# A nanobody against holo-[acyl-carrier-protein] synthase

The target, holo-[acyl-carrier-protein] synthase from Eubacteriales: MLYTGIDLTEIDRIRRAARNPRFVTRVFSAEEQAYFAGQKDPFPSMAACFAAKEAFSKALGTGVRGFKLAEVSVVHDAFGAPRLRLSGAAAQRAEERGILELSLSLTHTDALAAAVVVAIGRPGLQEGV

The starting nanobody: QVQLQESGGGLVQPGGSLRLSCAASGRISDDYNISWFRQAPGKEREFVAVAHKGTGLTFYADSVQGRFTVSRDDAKNTVYLQMNSLKPEDTAVYYCAIAVMRGGRGIYDYWGQGTQVTVSA

Computed backbone of the complex, before any changes:
């Protein structure tokens, strides 16, 4: 079973929201925050990570319900490719949906960040409908 | 070449406060950010806090949110970590570090020697 979610996030929206430090702490994991700290201009990456969390929520079909956004963390592998790492209630929701694998792609322009989440769930029983 | 020197560590009782400083010297030619990390005995080094230079953003690990305050003095190339309501779990060597951009990513290549913070009853 394939699940998909996509989100577009305005970078200026994130710039404005980040004026409140509680937004940053509530939305972003410590790993994400360490990543942003190393960037000259963190807002495009912050917007992309926010879009990834929203896209994940859409892929599960529930919106942002019953888990914290920081529990859906964007991490980077040794080659710099982005991945989702789930914890807490977010991981539990993915397990309840039977999610086996998650894939993430990110991009941005000067104004917008975009995230696509594709999830593979357990094969369902099909009754020839 | 850049050098980082932490100071202000010590022994403190639970509930106490300390203020750490990190002074940077040498060639700092770009918008580098000085971040705070800590390493407790037998644990991996973990991110604590940063005051982002260009944007004014502050980032904190969940474990220190509301108790620690990070700040910077750009004229002195110095960052500060005000640690309040200290707990035994805060016992660690505290480091400052500078991220250097490599291939569009920040990598922490420059580290100070560290300053010991011990919170003990």
């Amino acid at each position: 079973m394939l699940y998909t979610g996509i989100d577009l996030t305005e970078i200026d929206r994130i710039r404005r929201a980040a004026r409140n430090p509680r937004f940053v702490t509530r939305v972003f994991s410590a790993e994400e925050q360490a990543y942003f700290a190393g960037q000259k201009d963190p807002f495009p990456s912050m917007a992309a990570c926010f879009a990834a969390k929203e896209a994940f929520s859409k892929a599960l079909g529930t919106g942002v319900r019953g888990f914290k956004l920081a529990e859906v963390s964007v991490v980077h592998d040794a080659f710099g490719a982005p991945r989702l790492r789930l914890s807490g209630a977010a991981a539990q929701r993915a397990e309840e949906r039977g999610i086996l694998e998650l894939s993430l792609s990110l991009t941005h322009t000067d104004a917008l960040a975009a995230a696509v989440v594709v999830a593979i769930g357990r094969p369902g029983l099909q009754e020839g409908v | 070449q850049v050098q980082l020197q932490e100071s202000g560590g010590g022994l403190v009782q639970p509930g106490g406060s300390l203020r750490l400083s990190c002074a940077a010297s040498g060639r700092i030619s770009d918008d580098y950010n000085i971040s705070w990390f800590r390493q407790a005995p037998g644990k991996e080094r973990e991110f604590v806090a940063v005051a982002h230079k260009g944007t004014g953003l502050t980032f904190y690990a969940d474990s220190v949110q509301g108790r620690f305050t990070v700040s910077r003095d750009d004229a002195k190339n110095t960052v500060y970590l005000q640690m309040n309501s200290l707990k035994p779990e805060d016992t660690a060597v505290y480091y400052c570090a500078i991220a250097v951009m490599r291939g569009g990513r920040g990598i922490y290549d420059y580290w100070g020697q560290g300053t010991q913070v011990t919170v003990s009853a």

The site spans helical target residues from Ala18 to Met46, including a short loop at Gln39 and Lys40. The binder meets it with all three CDRs and some framework. Numbering is sequential along each chain and follows no antibody scheme.

All structures and binding effects here come from computational prediction, with nothing measured at the bench. Each candidate is built on, and compared with, the incumbent, the best design so far.

## 1. Positions 52 and 108

With aspartate in place of binder His52 and threonine in place of Tyr108, the complex is predicted to be far less tight. His52 lies against target Ala37 and Pro42 and hydrogen-bonds to the Gln39 backbone, while binder Tyr108 bonds to the target's Ala34 backbone. The shorter replacements may fail to reach, but no reliable pose emerges and their effects cannot be separated.

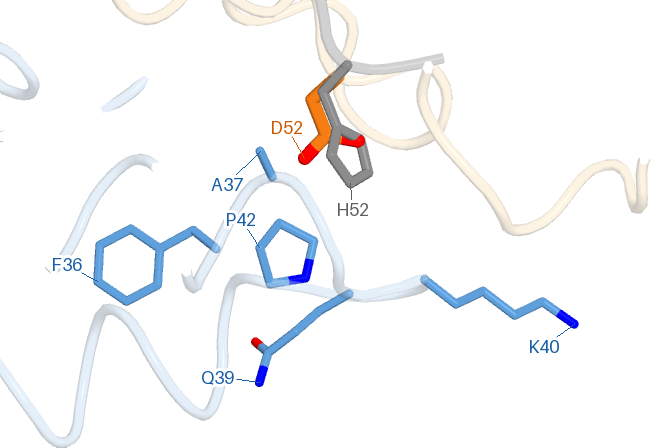
Aspartate in place of His52, overlaid on the earlier pose near target Ala37, Gln39 and Pro42, with the old side chain gray, the new orange and target residues blue. Throughout, dashed lines are the polar contacts of just the one model drawn; a bond that most other predictions lack is treated as absent in the text.

## 2. Position 35

Methionine in place of binder Ser35 lowers predicted potency. The serine only grazes target Ala37, and the candidate has no dependable pose. There may be too little room for a long side chain.

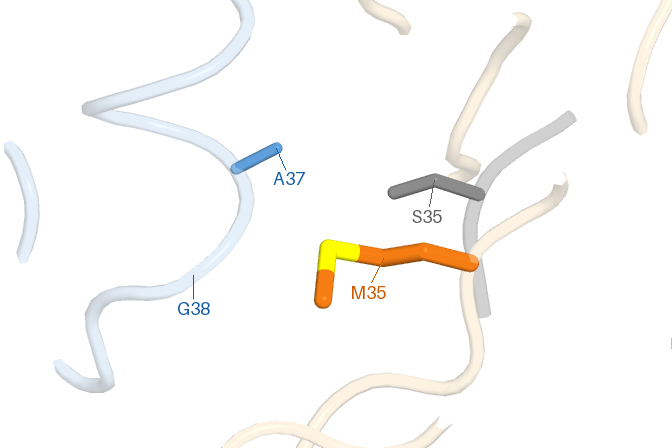
Methionine in place of Ser35, near target Ala37 and Gly38.

## 3. Position 59

As for tyrosine in place of binder Phe59, predicted binding drops sharply. The phenylalanine nestles among target Val24, Gln33, Phe36 and Met46, a largely nonpolar patch. The candidate's pose is uncertain, but crowding or burial of the added hydroxyl is a plausible cost.

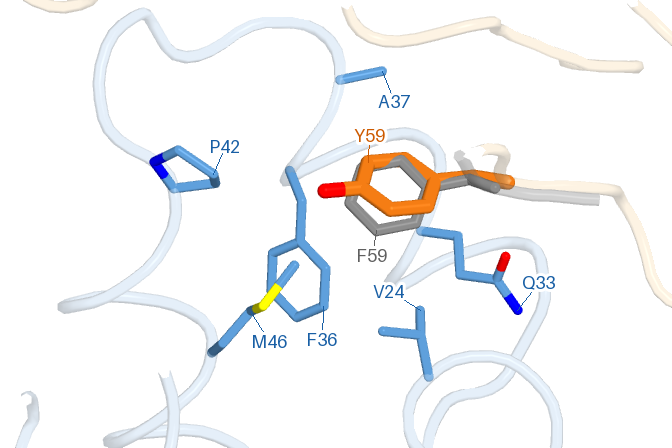
Tyrosine in place of Phe59, among target Val24, Gln33, Phe36 and Met46.

## 4. Position 108

The complex with arginine in place of binder Tyr108 is modelled as much weaker, with no settled pose. Arginine can donate hydrogen bonds, but a flexible, charged chain probably cannot reproduce the way tyrosine meets the target's Ala34 backbone.

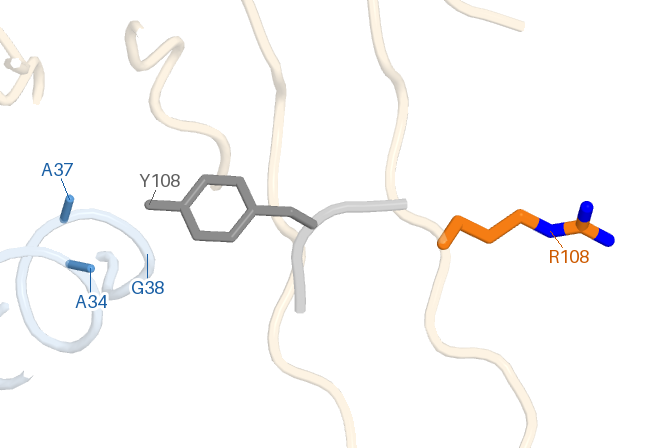
Arginine in place of Tyr108, overlaid on the earlier pose beside target Ala34, Ala37 and Gly38.

## 5. Position 101

Glutamine in place of binder Met101 makes the nanobody far more potent in the prediction. Methionine rests against target Gln39, whereas glutamine hydrogen-bonds to the Gly38 backbone, suggesting that this edge suits a polar partner. Binder Tyr108 also gains a bond to that backbone and Phe47 reaches target Ala37, although binder Phe59 loses touch with target Gln33. This candidate becomes the incumbent.

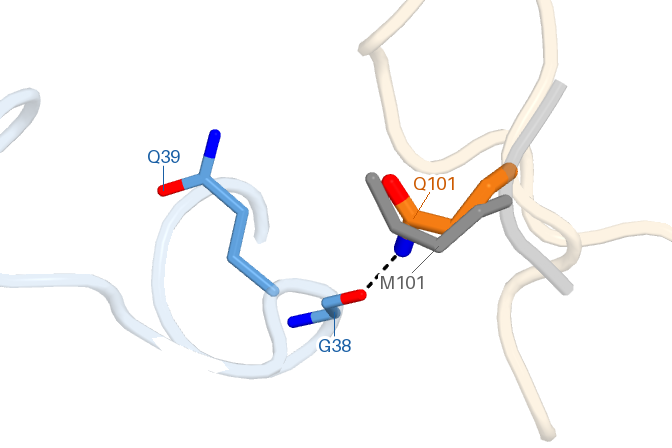
Glutamine in place of Met101, beside target Gly38 and Gln39.

## 6. Position 108

For histidine in place of binder Tyr108, computed binding falls steeply. Tyrosine now packs against target Ala34 and bonds to the backbone at Ala34 and Gly38. Histidine yields no trustworthy pose; though aromatic and polar, it is presumably too short.

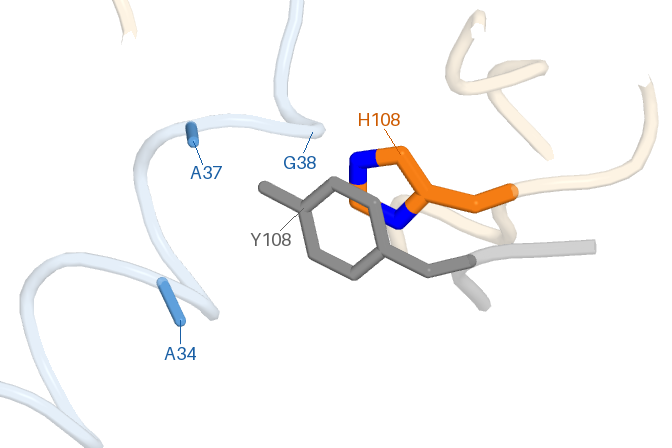
Histidine in place of Tyr108, near target Ala34 and Gly38.

## 7. Positions 35 and 59

With leucine in place of binder Ser35 and tyrosine in place of Phe59, the modelled complex is far looser and its pose unresolved. The candidate adds bulk beside target Ala37 and a hydroxyl to the ring that contacts target Val24 and Phe36. The tyrosine is costly alone, so leucine's share is unknown.

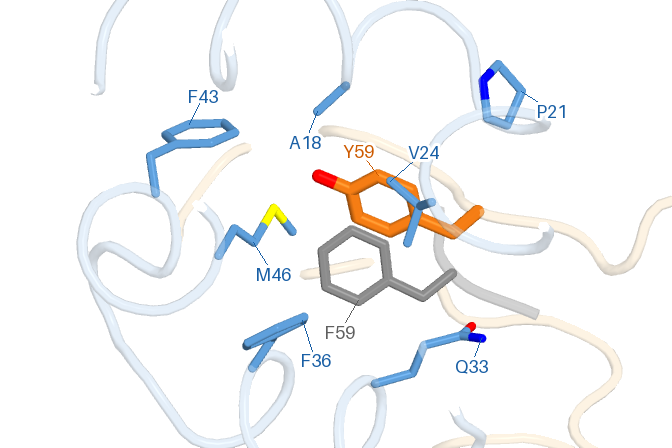
Tyrosine in place of Phe59, near target Val24, Phe36 and Met46.

## 8. Positions 57 and 108

Tryptophan in place of binder Leu57, with methionine in place of Tyr108, greatly reduces expected potency. Leucine contacts target Ala18 and Phe43, and no firm pose shows how tryptophan would fit. Methionine cannot supply tyrosine's hydrogen bonds, which could explain much of the loss, though either substitution may contribute.

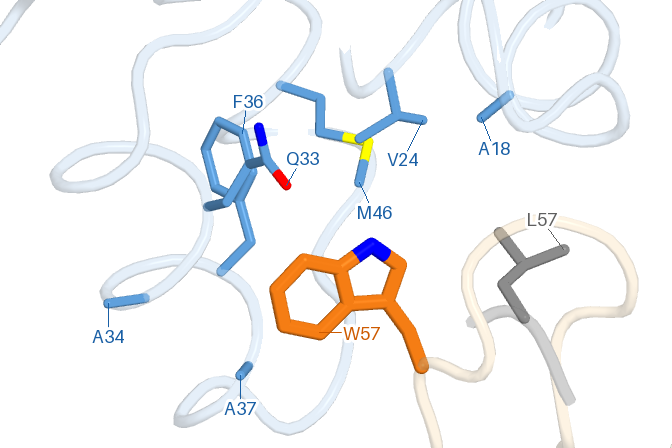
Tryptophan in place of Leu57, with target Ala18, Val24 and Met46.

## 9. Position 54

With serine in place of binder Gly54, predicted binding stays about level. Glycine makes no persistent contact, while serine bonds to the target's Lys40 backbone. That bond may only repay the cost of displacing water. The incumbent keeps glycine.

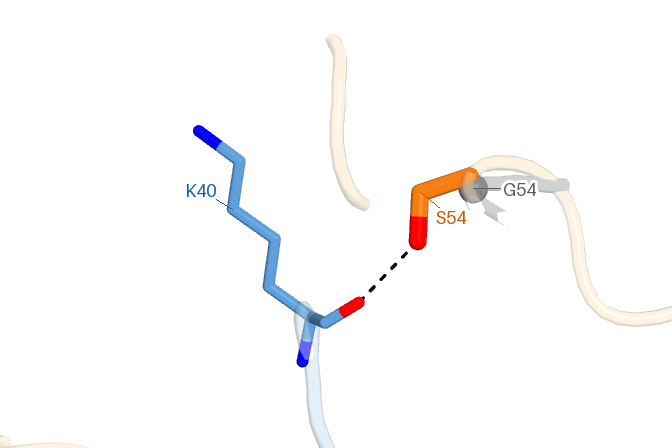
Serine in place of Gly54, beside target Lys40.

## 10. Positions 52 and 57

The complex with phenylalanine in place of binder His52 and tyrosine in place of Leu57 is predicted to be tighter. Phe52 keeps target Ala37 and Pro42 and adds Phe36. It gives up the Gln39 backbone bond, which binder Asn33 takes over. Tyr57 keeps target Ala18 and Phe43, adds Arg19 and bonds to the Arg15 backbone.

Some contacts lapse, including binder Thr55 with target Pro42 and binder Phe59 with target Phe36. The larger rings plausibly cover this nonpolar surface better, but neither can be credited alone. Both carry forward.

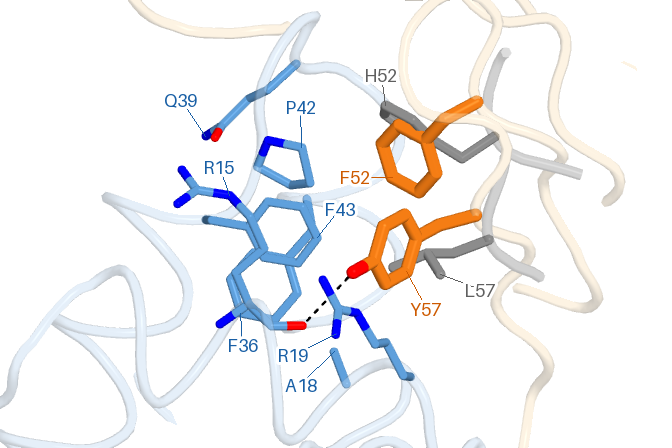
Phenylalanine in place of His52 and tyrosine in place of Leu57, with target Arg15, Ala18, Phe36, Pro42 and Phe43.

## 11. Position 31

Serine in place of binder Asp31 leaves computed potency essentially unchanged. It still touches target Lys40 but loses the salt bridge, which suggests that this ion pair contributes little. Aspartate stays.

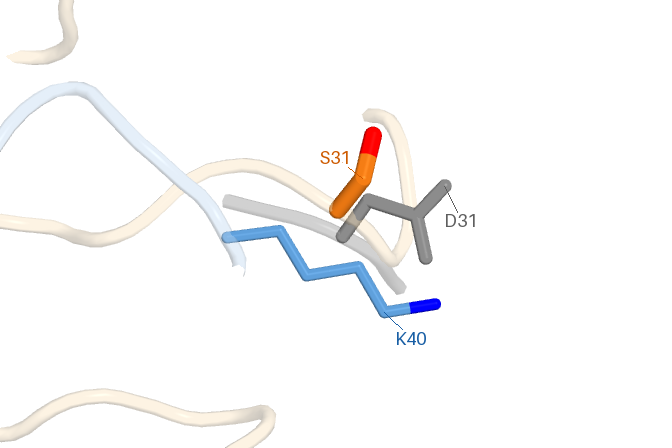
Serine in place of Asp31, beside target Lys40.

## 12. Position 54

As for serine in place of binder Gly54 on the present incumbent, predicted binding goes up. Serine only brushes target Lys40, but its neighbors shift. Binder Phe52 trades target Phe36 for Lys40. Binder Tyr57 moves its backbone partner from target Arg15 to Ala18, leaves Arg19 and gains Pro42.

Since this substitution was neutral before Phe52 and Tyr57 arrived, it probably acts by adjusting how CDR2 seats them. Ser54 joins the incumbent.

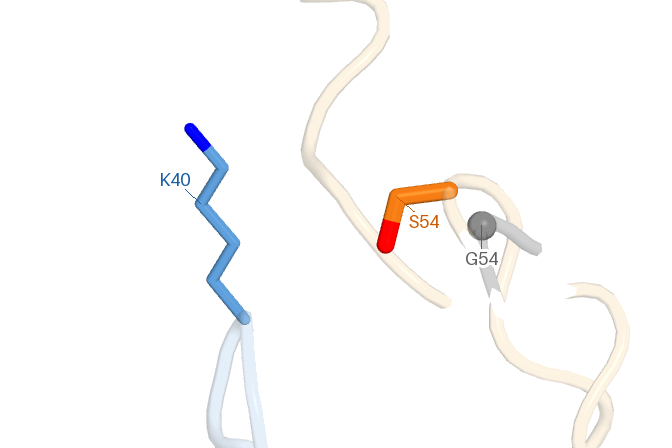
Serine in place of Gly54, next to target Lys40.

## 13. Position 57

The modelled complex is less tight with glycine in place of binder Tyr57. Packing against target Ala18, Pro42 and Phe43 disappears, along with the Ala18 backbone bond. Binder Phe59 picks up target Pro42 but loses Gln33 and Ala37, so the rearrangement apparently cannot make up for the missing side chain.

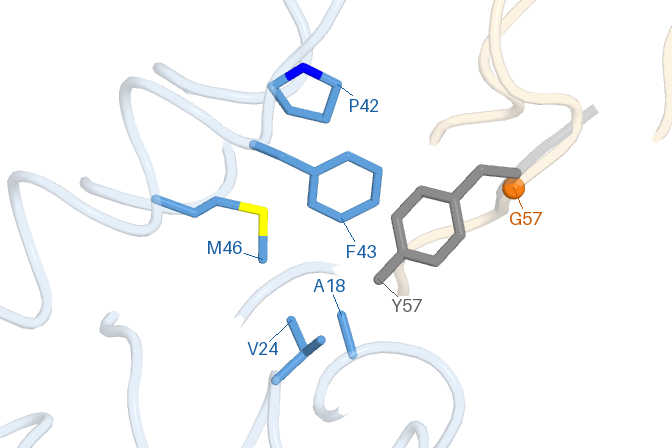
Glycine in place of Tyr57, near target Ala18, Pro42 and Phe43.

## 14. Positions 52 and 57

Arginine in place of binder Phe52, with threonine in place of Tyr57, renders the nanobody far less potent in the prediction, with no credible pose. Both rings covering target Pro42 are gone, and arginine could put positive charge near target Lys40. Either change could be responsible.

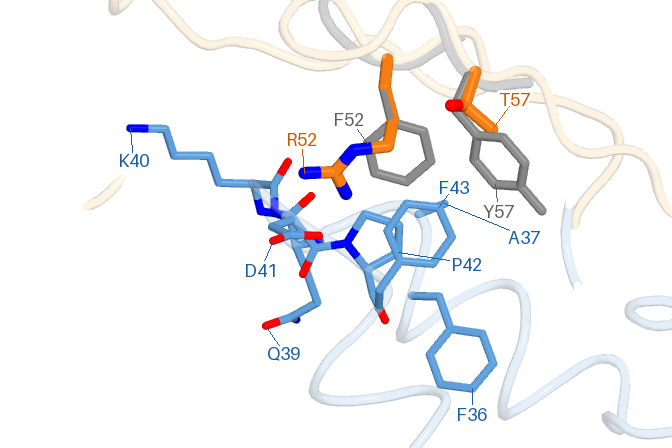
Arginine in place of Phe52 and threonine in place of Tyr57, overlaid on the earlier pose near target Ala37, Lys40, Pro42 and Phe43.

## 15. Position 108

For alanine in place of binder Tyr108, expected binding drops heavily. Both the packing and the backbone bonds at target Ala34 and Gly38 vanish. Binder Tyr57, Phe59 and Gly104 also lose contact with target Pro42, Ala37 and Tyr35, respectively, suggesting that Tyr108 steadies the wider interface.

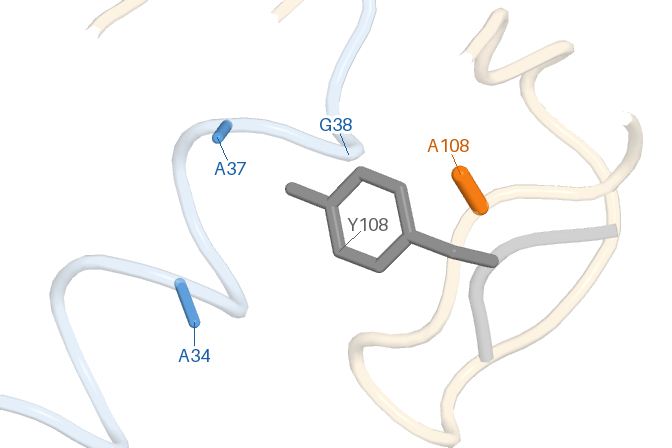
Alanine in place of Tyr108, near target Ala34 and Gly38.

## 16. Position 57

The complex with tryptophan in place of binder Tyr57 is computed to be weaker. The larger ring keeps tyrosine's packing partners and reaches target Val24 and Met46, but loses the Ala18 backbone bond. Binder Phe52 also leaves target Lys40, and binder Phe59 leaves target Phe36. The extra bulk seems to cost more than it earns.

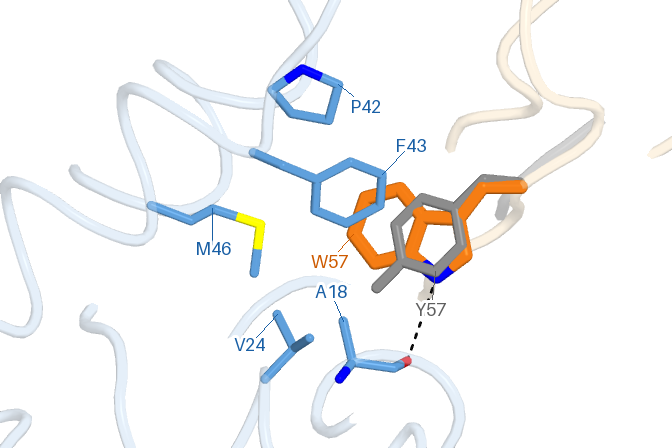
Tryptophan in place of Tyr57, among target Ala18, Val24, Pro42, Phe43 and Met46.

## What this target wants

The best design is candidate 12, which carries Phe52, Ser54, Tyr57 and Gln101 and is predicted to bind far better than the start, with a confidently modelled interface.

Its sequence: QVQLQESGGGLVQPGGSLRLSCAASGRISDDYNISWFRQAPGKEREFVAVAFKSTGYTFYADSVQGRFTVSRDDAKNTVYLQMNSLKPEDTAVYYCAIAVQRGGRGIYDYWGQGTQVTVSA

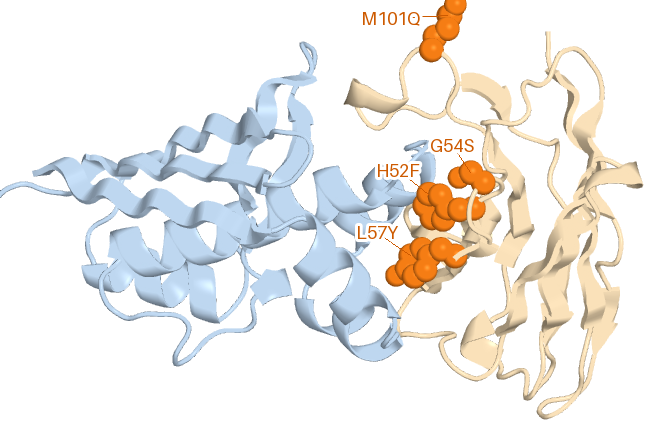
The final complex, with the target pale blue, the binder pale orange and the side chains that differ from the start as orange spheres.

The predictions favor aromatic packing combined with hydrogen bonds to the target's backbone. Binder position 108 wants tyrosine against target Ala34 and Gly38; every candidate replacing it fares much worse. Binder position 59 prefers phenylalanine to tyrosine in the patch around target Val24, Phe36 and Met46. Binder Phe52 and Tyr57, introduced as a pair, cover target Ala37, Pro42 and Phe43, with the tyrosine also bonding to the Ala18 backbone.

Glutamine at binder position 101 gives the largest predicted gain, although its bond to target Gly38 is not evident in the final model. Serine at binder position 54 helps once the Phe52 and Tyr57 pair is present, while the charge at 31 appears dispensable.

The predictions argue against bulk at binder position 35, against glycine or tryptophan at 57, and, less certainly because these were tested only in pairs, against charged residues at 52.